The target is a DUF4442 domain-containing protein from Deinococcus.

Target sequence: MTQATLPAPAVQAVKAALHAIPMNATVGVQITDVGLGWASGECPDTPPFRNHLGTIHAGAQFLLAEAVSGAAFAGAFVQYVGEAVPLIEKLETHYVGRAVGDLTARAEIDPAALPAAYAEYQADGRARLPVKVTVKDGEDKPVMEAQAHWYLRRRPQDK

Starting binder sequence: GIEVIILEEKIDENGNTIFAFVLLIDDEKGNIWAQAAFFRLKPNGKLEKKVFPIEKFPKDDKEKLEEVLEKYRKELEKWKAQ

The two are predicted to dock like this:
């Protein structure tokens, strides 16, 4: 699988924006890399965020998935930075195993969907795309799968 | 798939961060879609950019691909000179 990369300033801007969000910082969510329509991230296994069974709370897994999906979406639309606002509309989750140890995640947008989304944004000032996320635990075992539905809208512009 | 061609990534003589890329996206219907974007981030934080309309051509048309890429490279040199 070829991972399309982005120029370093774009990567750092997306990471900084997501790391500055207080909820992400508090839980320890980190975006590790960002490319064109994909991203990866991690979240540590710390005592405050474990459930009563000693495994990682589903809420931390949810937050990691949401953040990494946002990074992938931002990377896919980096050419429209400053003119458009990304918003999440829906996050569908399926928890498939108990999570033990530090979490990692990967988010991806289907590359074949990007041209139509860019054309729609050019014509109408808006676009929607799903982002697929897989979260794995410290034993590299998938523990959560998600589909995040992101929306991009061009800002209203005054003259 | 997606290919990102980095055309430029550097700090110029005035301290501006210049970066530019071309997206090449295979739509799996026999076409390549191409779009270039140029950015200049000034030391004062102001961002200037030029985003080209996305365009489509048959993926086996290698002459068209080279023509499109050369157009973007020429446009980038003009952009950098501004």
């Amino acid at each position: 699988m070829t991972q399309a990369t982005l120029p370093a300033p774009a990567v750092q801007a997306v990471k900084a924006a997501l790391h500055a969000i207080p909820m992400n910082a508090t839980v320890g969510v980190q975006i590790t890399d960002v490319g064109l329509g994909w991203a990866s991230g991690e979240c540590p296994d710390t005592p405050p965020f474990r459930n009563h069974l000693g495994t990682i709370h589903a809420g931390a897994q949810f937050l990691l998935a949401e953040a990494v999906s946002g990074a992938a979406f931002a990377g896919a639309f980096v050419q429209y930075v400053g003119e458009a606002v990304p918003l999440i509309e829906k996050l569908e989750t399926h928890y498939v195993g108990r999570a033990v140890g530090d979490l990692t995640a990967r988010a991806e947008i289907d590359p074949a969907a990007l041209p139509a989304a860019y054309a729609e944004y050019q014509a109408d000032g808006r676009a929607r795309l799903p982002v697929k996320v897989t979260v794995k635990d410290g034993e590299d075992k998938p523990v959560m799968e998600a589909q995040a539905h992101w929306y991009l809208r061009r800002r209203p512009q005054d003259k | 798939g997606i290919e990102v061609i980095i055309l430029e990534e550097k700090i110029d003589e005035n301290g501006n961060t210049i970066f530019a890329f071309v997206l090449l996206i295979d739509d799996e219907k026999g076409n390549i879609w191409a779009q270039a974007a140029f950015f200049r981030l000034k030391p004062n934080g102001k961002l200037e950019k030029k985003v080209f309309p996305i365009e489509k051509f048959p993926k086996d048309d290698k002459e068209k691909l080279e023509e499109v890429l050369e157009k973007y490279r020429k446009e980038l040199e003009k952009w950098k000179a501004q």

Every structure and every effect described here is computed rather than measured.

What does F39W, on the binder's third strand, do to the starting design?

Prediction: The variant is predicted to bind more weakly. F39 rests against target Q79, whereas tryptophan reaches target P7, A10, V78 and V81. Binder I54 gains target A119, but binder I6 and E9 lose target P7, and E9 loses its hydrogen bond to target A8. The larger ring may shift how the binder sits. F39 stays.

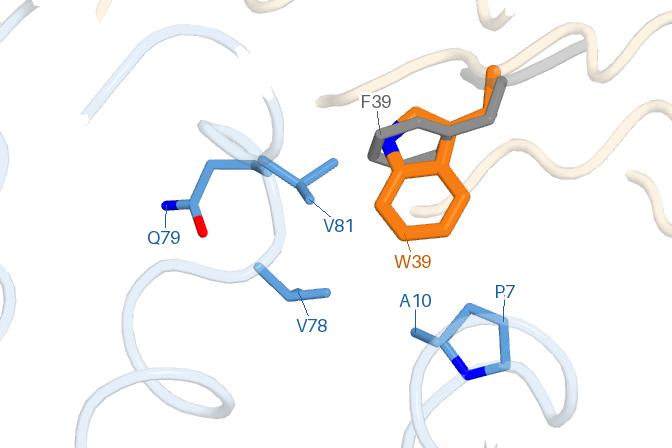
F39W beside target P7, A10, V78, Q79 and V81, with the old side chain gray, the new one orange and the target's residues blue. Only one of the repeated predictions is pictured each time, with dashes for its possible hydrogen bonds; some don't hold up in repeat predictions, and the text doesn't count them.

How does E9L, on the binder's first strand, fare?

Prediction: It is a far poorer predicted binder and is set aside. Glutamate lies along target P7, A8 and P9 and hydrogen-bonds to the A8 backbone. With leucine the binder cannot be placed reliably, so there are no new contacts to compare. A nonpolar side chain may be unwelcome here.

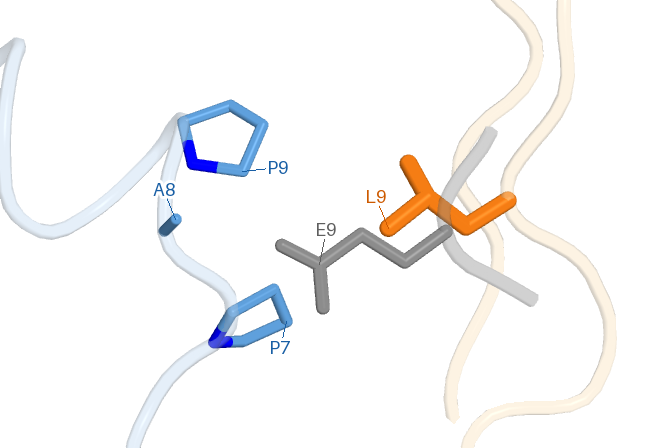
E9L with target P7, A8 and P9.

What about E9I at the same binder position?

Prediction: This variant is predicted to bind much more weakly, so E9 remains. Glutamate's contacts with target P7 through P9 give way to an uncertain binding arrangement. Isoleucine branches differently from leucine, which suggests that the trouble lies in their shared lack of charge and polarity.

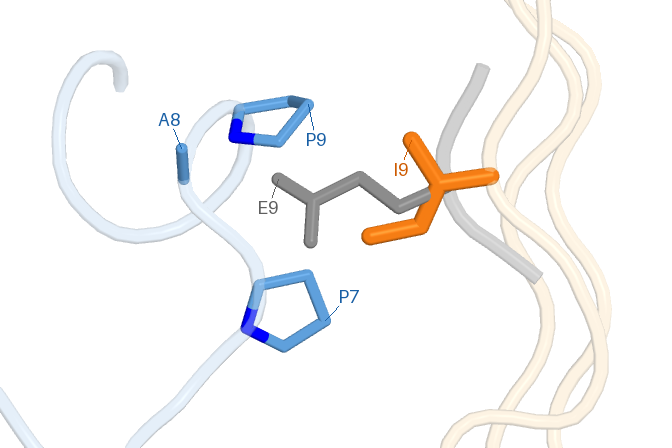
E9I with target P7, A8 and P9.

What follows from P53S, in a binder loop?

Prediction: Predicted binding is about the same, and P53 is retained. Both proline and serine only graze target Q122, so this position probably contributes little to the interface.

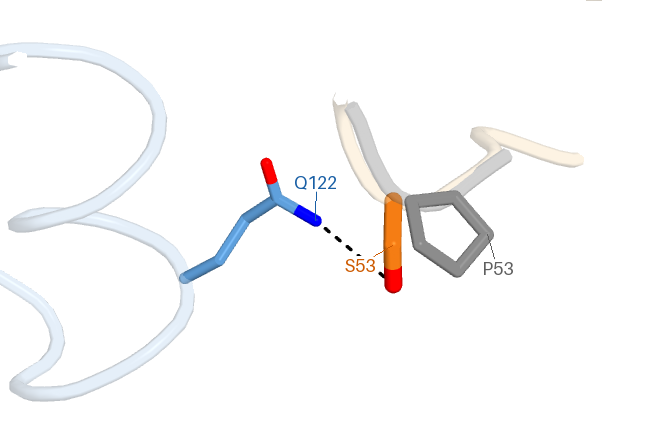
P53S with target Q122.

How does I25H, on the binder's second strand, compare with the best design so far?

Prediction: It is a comparable predicted binder. Isoleucine sits against target L114, P115 and Y118, while the more polar histidine keeps only P115. Binder I2 and V4 lose target A4, and binder Q35 loses its hydrogen bond to target Q122. New contacts, from binder W33 to target A119 and binder F39 to target V78, may compensate. I25 stays.

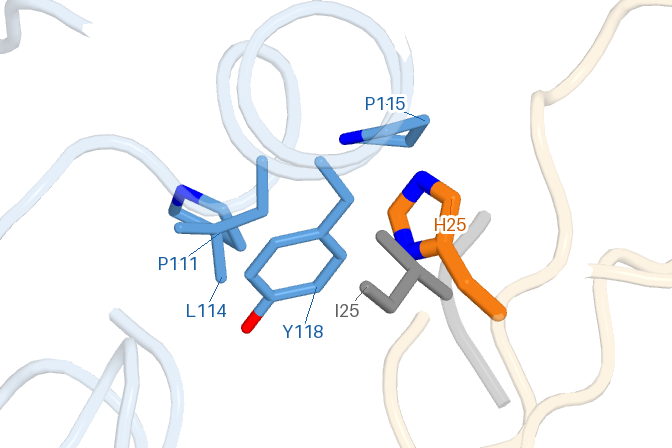
I25H with target P111, L114, P115 and Y118.

What happens when E9D shortens the binder's acidic side chain?

Prediction: Predicted binding hardly changes, and E9 is kept. Aspartate holds none of glutamate's contacts steadily, and binder V4, I6 and T17 lose target A4, P7 and P9, respectively. The hydrogen bond to target A8 therefore seems dispensable. Negative charge or polarity may be what matters at this position.

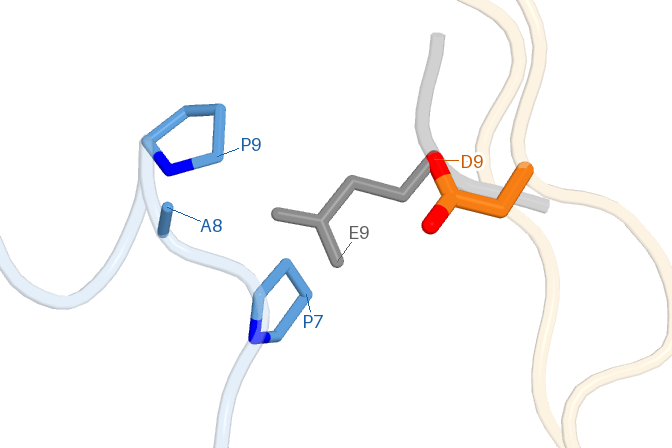
E9D with target P7, A8 and P9.

How does E9F, which puts an aromatic ring there, turn out?

Prediction: The result is a much poorer predicted binder, and it is dropped. Where glutamate met target P7, A8 and P9, phenylalanine yields no dependable picture of the complex. This fits the idea that the position needs a strongly polar side chain.

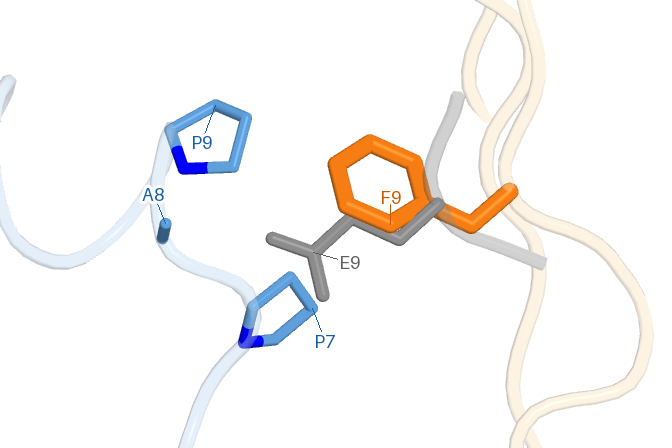
E9F with target P7, A8 and P9.

And E9Y, whose ring carries a hydroxyl?

Prediction: This design is predicted to bind far more weakly, leaving E9 in place. Its position on the target is too uncertain to show what replaces glutamate's contacts. Tyrosine can form hydrogen bonds, but a bulky neutral ring is apparently no substitute for an acid.

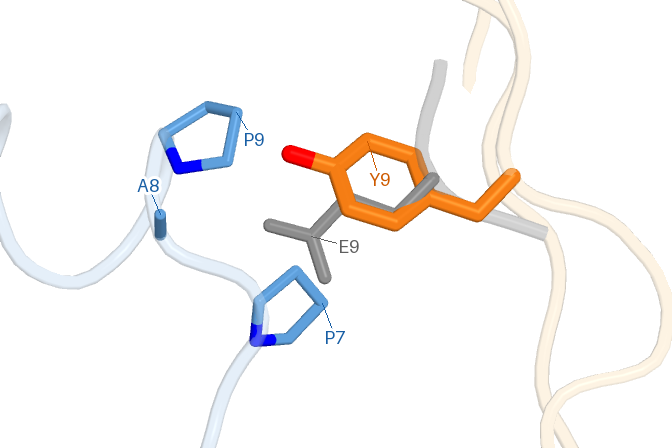
E9Y with target P7, A8 and P9.

What is the effect of I54L, in the loop after the binder's fourth strand?

Prediction: The variant is predicted to bind more tightly and becomes the best design so far. Isoleucine touches target P115, Y118 and Q122, with a backbone hydrogen bond to Q122. Leucine instead settles against target Y118 and A119. The two side chains are equal in size, so branching farther from the backbone may simply fit this target helix better.

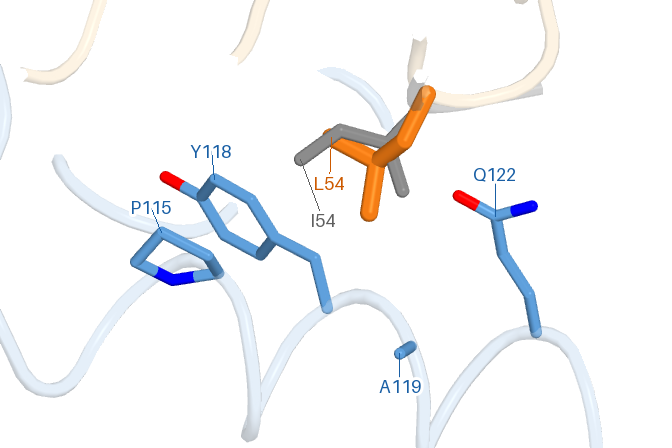
I54L with target P115, Y118, A119 and Q122.

With I54L carried forward, what does K49M do on the binder's fourth strand?

Prediction: It makes a poorer predicted binder, so K49 stays. Lysine hydrogen-bonds to the backbone of target Q79 and V81 and lies against target E83, forming a salt bridge. Methionine touches Q79 and V81 without those polar bonds. Their loss probably outweighs a new contact between binder F21 and target L6.

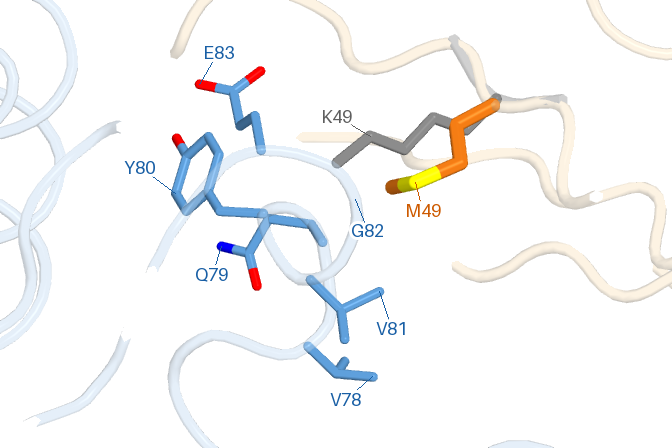
K49M with the target stretch from V78 to E83.

How does I2A, near the start of the binder's first strand, fare?

Prediction: This is a better predicted binder, and I2A joins I54L in the best design so far. Isoleucine presses against target A4, L36, P111 and L114, whereas alanine only brushes the first three. Binder F21 gains target Q79, and binder E28 comes near target D110, a normally unfavorable pairing of like charges. The contacts do not clearly explain the gain, though less bulk may let the binder's sheet settle more comfortably.

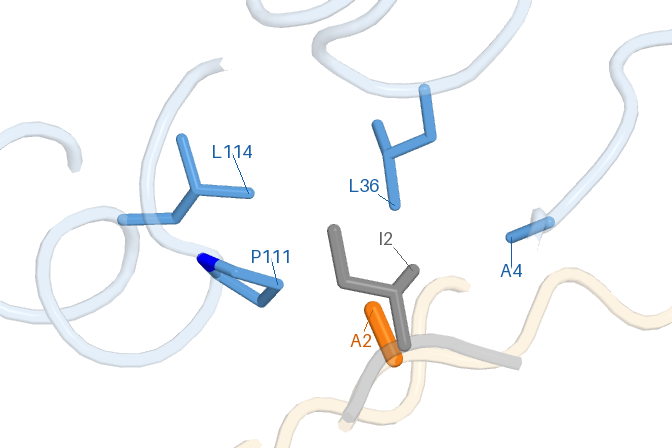
I2A with target A4, L36, P111 and L114.

On that design, what comes of L23V in the binder's second strand?

Prediction: This step leaves predicted binding about level, and L23 is retained. Leucine spans target L36 and Y118, while the shorter valine reaches only L36. Binder F21 loses target Q79 and binder K49 lies less closely against target E83. Binder V4 and F39 pick up target A4 and V78, respectively, which may balance the losses.

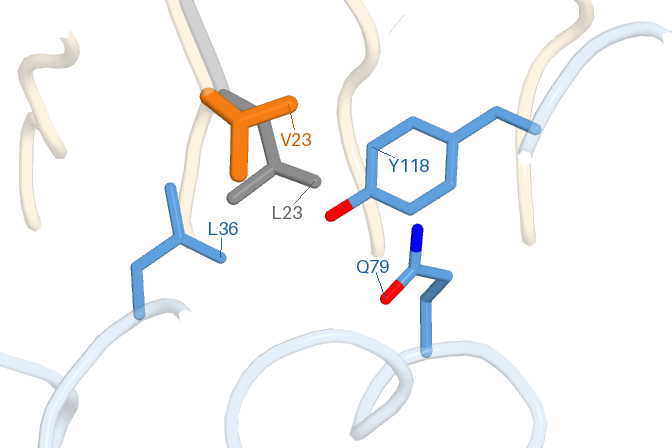
L23V with target L36, Q79 and Y118.

What about L23I at the same binder position?

Prediction: The variant is predicted to bind about as tightly and is not adopted. Isoleucine meets target L36 and Y118 just as leucine does. The site seems to accept several branched hydrophobic shapes.

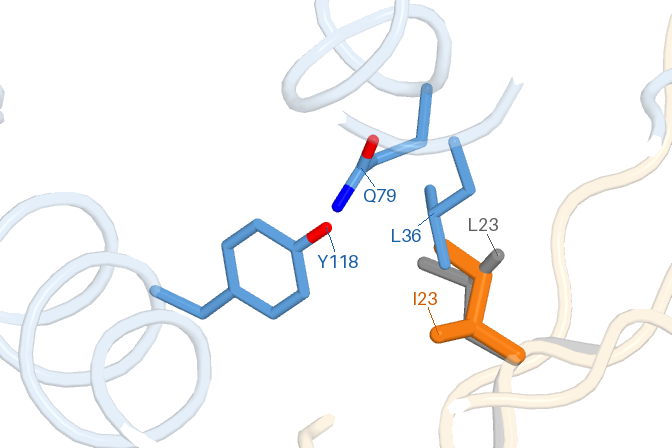
L23I with target L36, Q79 and Y118.

What does Q35M do on the binder's third strand?

Prediction: It gives a similar predicted binder, so Q35 stays. Glutamine hydrogen-bonds to target Q79 and Y80, whereas methionine leans on target Q79 and Y118. Binder F21 and A37 lose target Q79, and binder K49 loses its close fit against target E83. Nonpolar contact may roughly repay the lost hydrogen bonds.

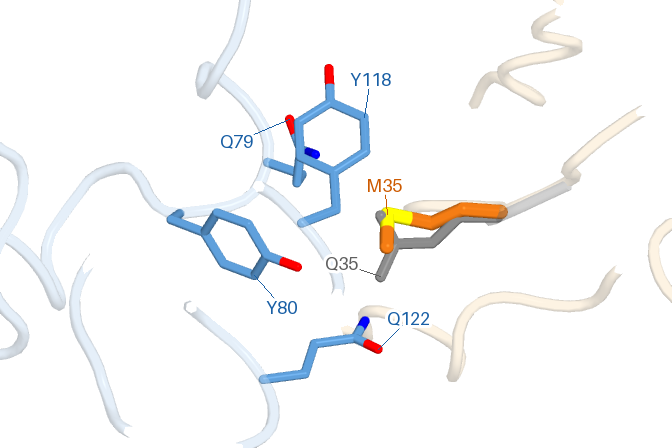
Q35M with target Q79, Y80, Y118 and Q122.

How does G1E, at the binder's amino terminus, compare?

Prediction: Predicted binding is essentially unchanged, and G1 remains. Glycine skims target P111, and glutamate only skims target M1 and P111. The added charge probably stays mostly in solvent.

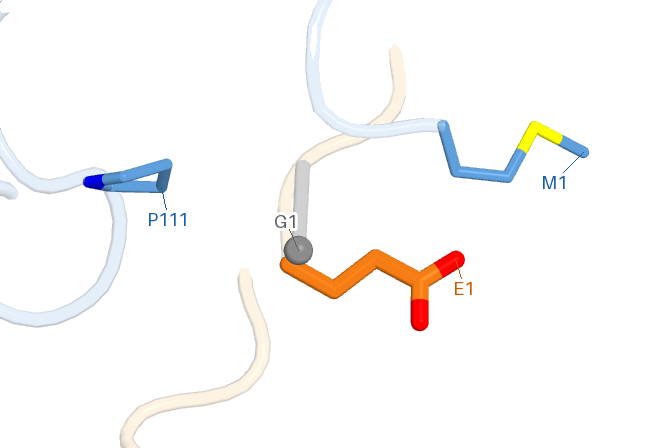
G1E with target M1 and P111.

What happens with F39Q, a polar replacement on the binder's third strand?

Prediction: The design is predicted to bind more weakly, so F39 is kept. The ring's contact with target Q79 is exchanged for a hydrogen bond to the backbone of target V78. Binder T17 loses target P9, and binder K49 loses both its hydrogen bond to target Q79 and its close fit against E83. Taken with F39W, this suggests that both the size and the nonpolar character of phenylalanine matter.

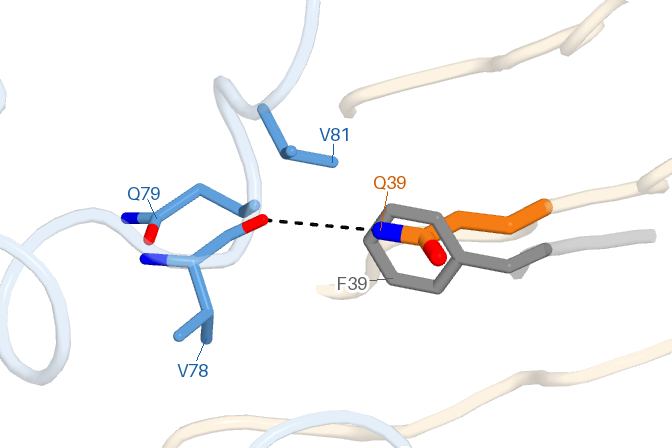
F39Q with target V78, Q79 and V81.

What is the effect of V4Q, on the binder's first strand?

Prediction: A far poorer predicted binder results, and V4 stays. Valine nestles against target T5 and L36, while glutamine makes only glancing contact with target A4 through P7. Binder I6 also loses target P7, and binder E9 no longer rests on target P7 or P9. A longer, polar side chain probably suits the nonpolar surface around target L36 poorly.

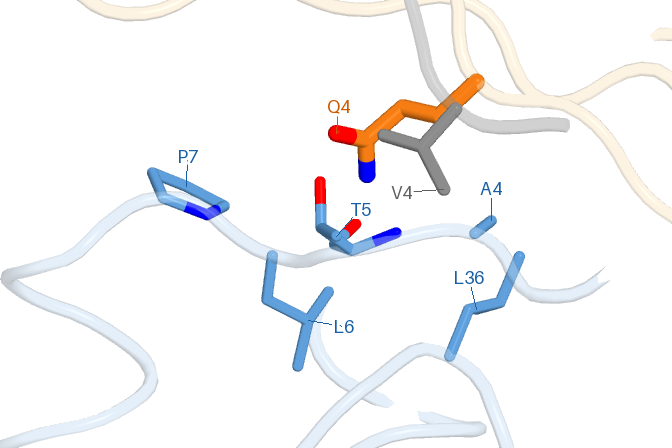
V4Q with target A4, T5, L6, P7 and L36.

The best design overall is I2A+I54L. It is predicted to bind far more tightly than the start, and its interface is modelled with confidence.

Final binder sequence: GAEVIILEEKIDENGNTIFAFVLLIDDEKGNIWAQAAFFRLKPNGKLEKKVFPLEKFPKDDKEKLEEVLEKYRKELEKWKAQ

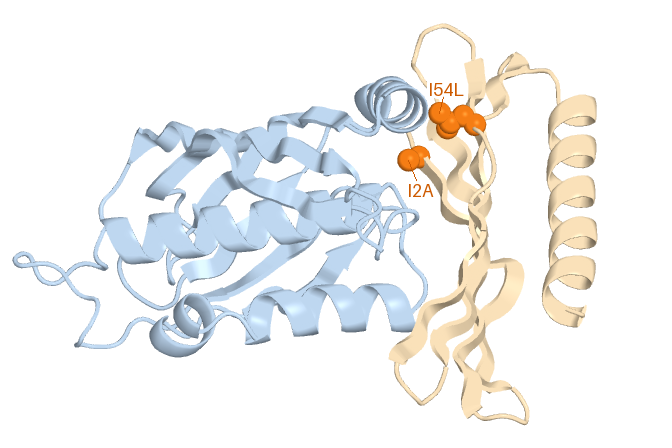
The whole final complex, with the target pale blue, the binder pale orange and the side chains changed by I2A+I54L as orange spheres.

The predictions favor a binder whose sheet lays a largely hydrophobic face across this target. Binder V4 meets target T5 and L36, and binder I6, T17, F19 and F21 between them cover target P7 and P9, although those four were never varied. Along the target loop from Q79 to E83, the favored binder residues are phenylalanine at 39 and lysine at 49, with its hydrogen bonds and salt bridge. Leucine is preferred at binder position 54, against the target helix bearing Y118, as are a small alanine at 2, a compact nonpolar side chain at 4 and an acid at 9.

Binder positions 1, 23, 25, 35 and 53 tolerate the replacements tried. The predictions weigh most heavily against bulky aliphatic or aromatic residues at 9 and glutamine at 4, and they also disfavor tryptophan or glutamine at 39 and methionine in place of the charged lysine at 49.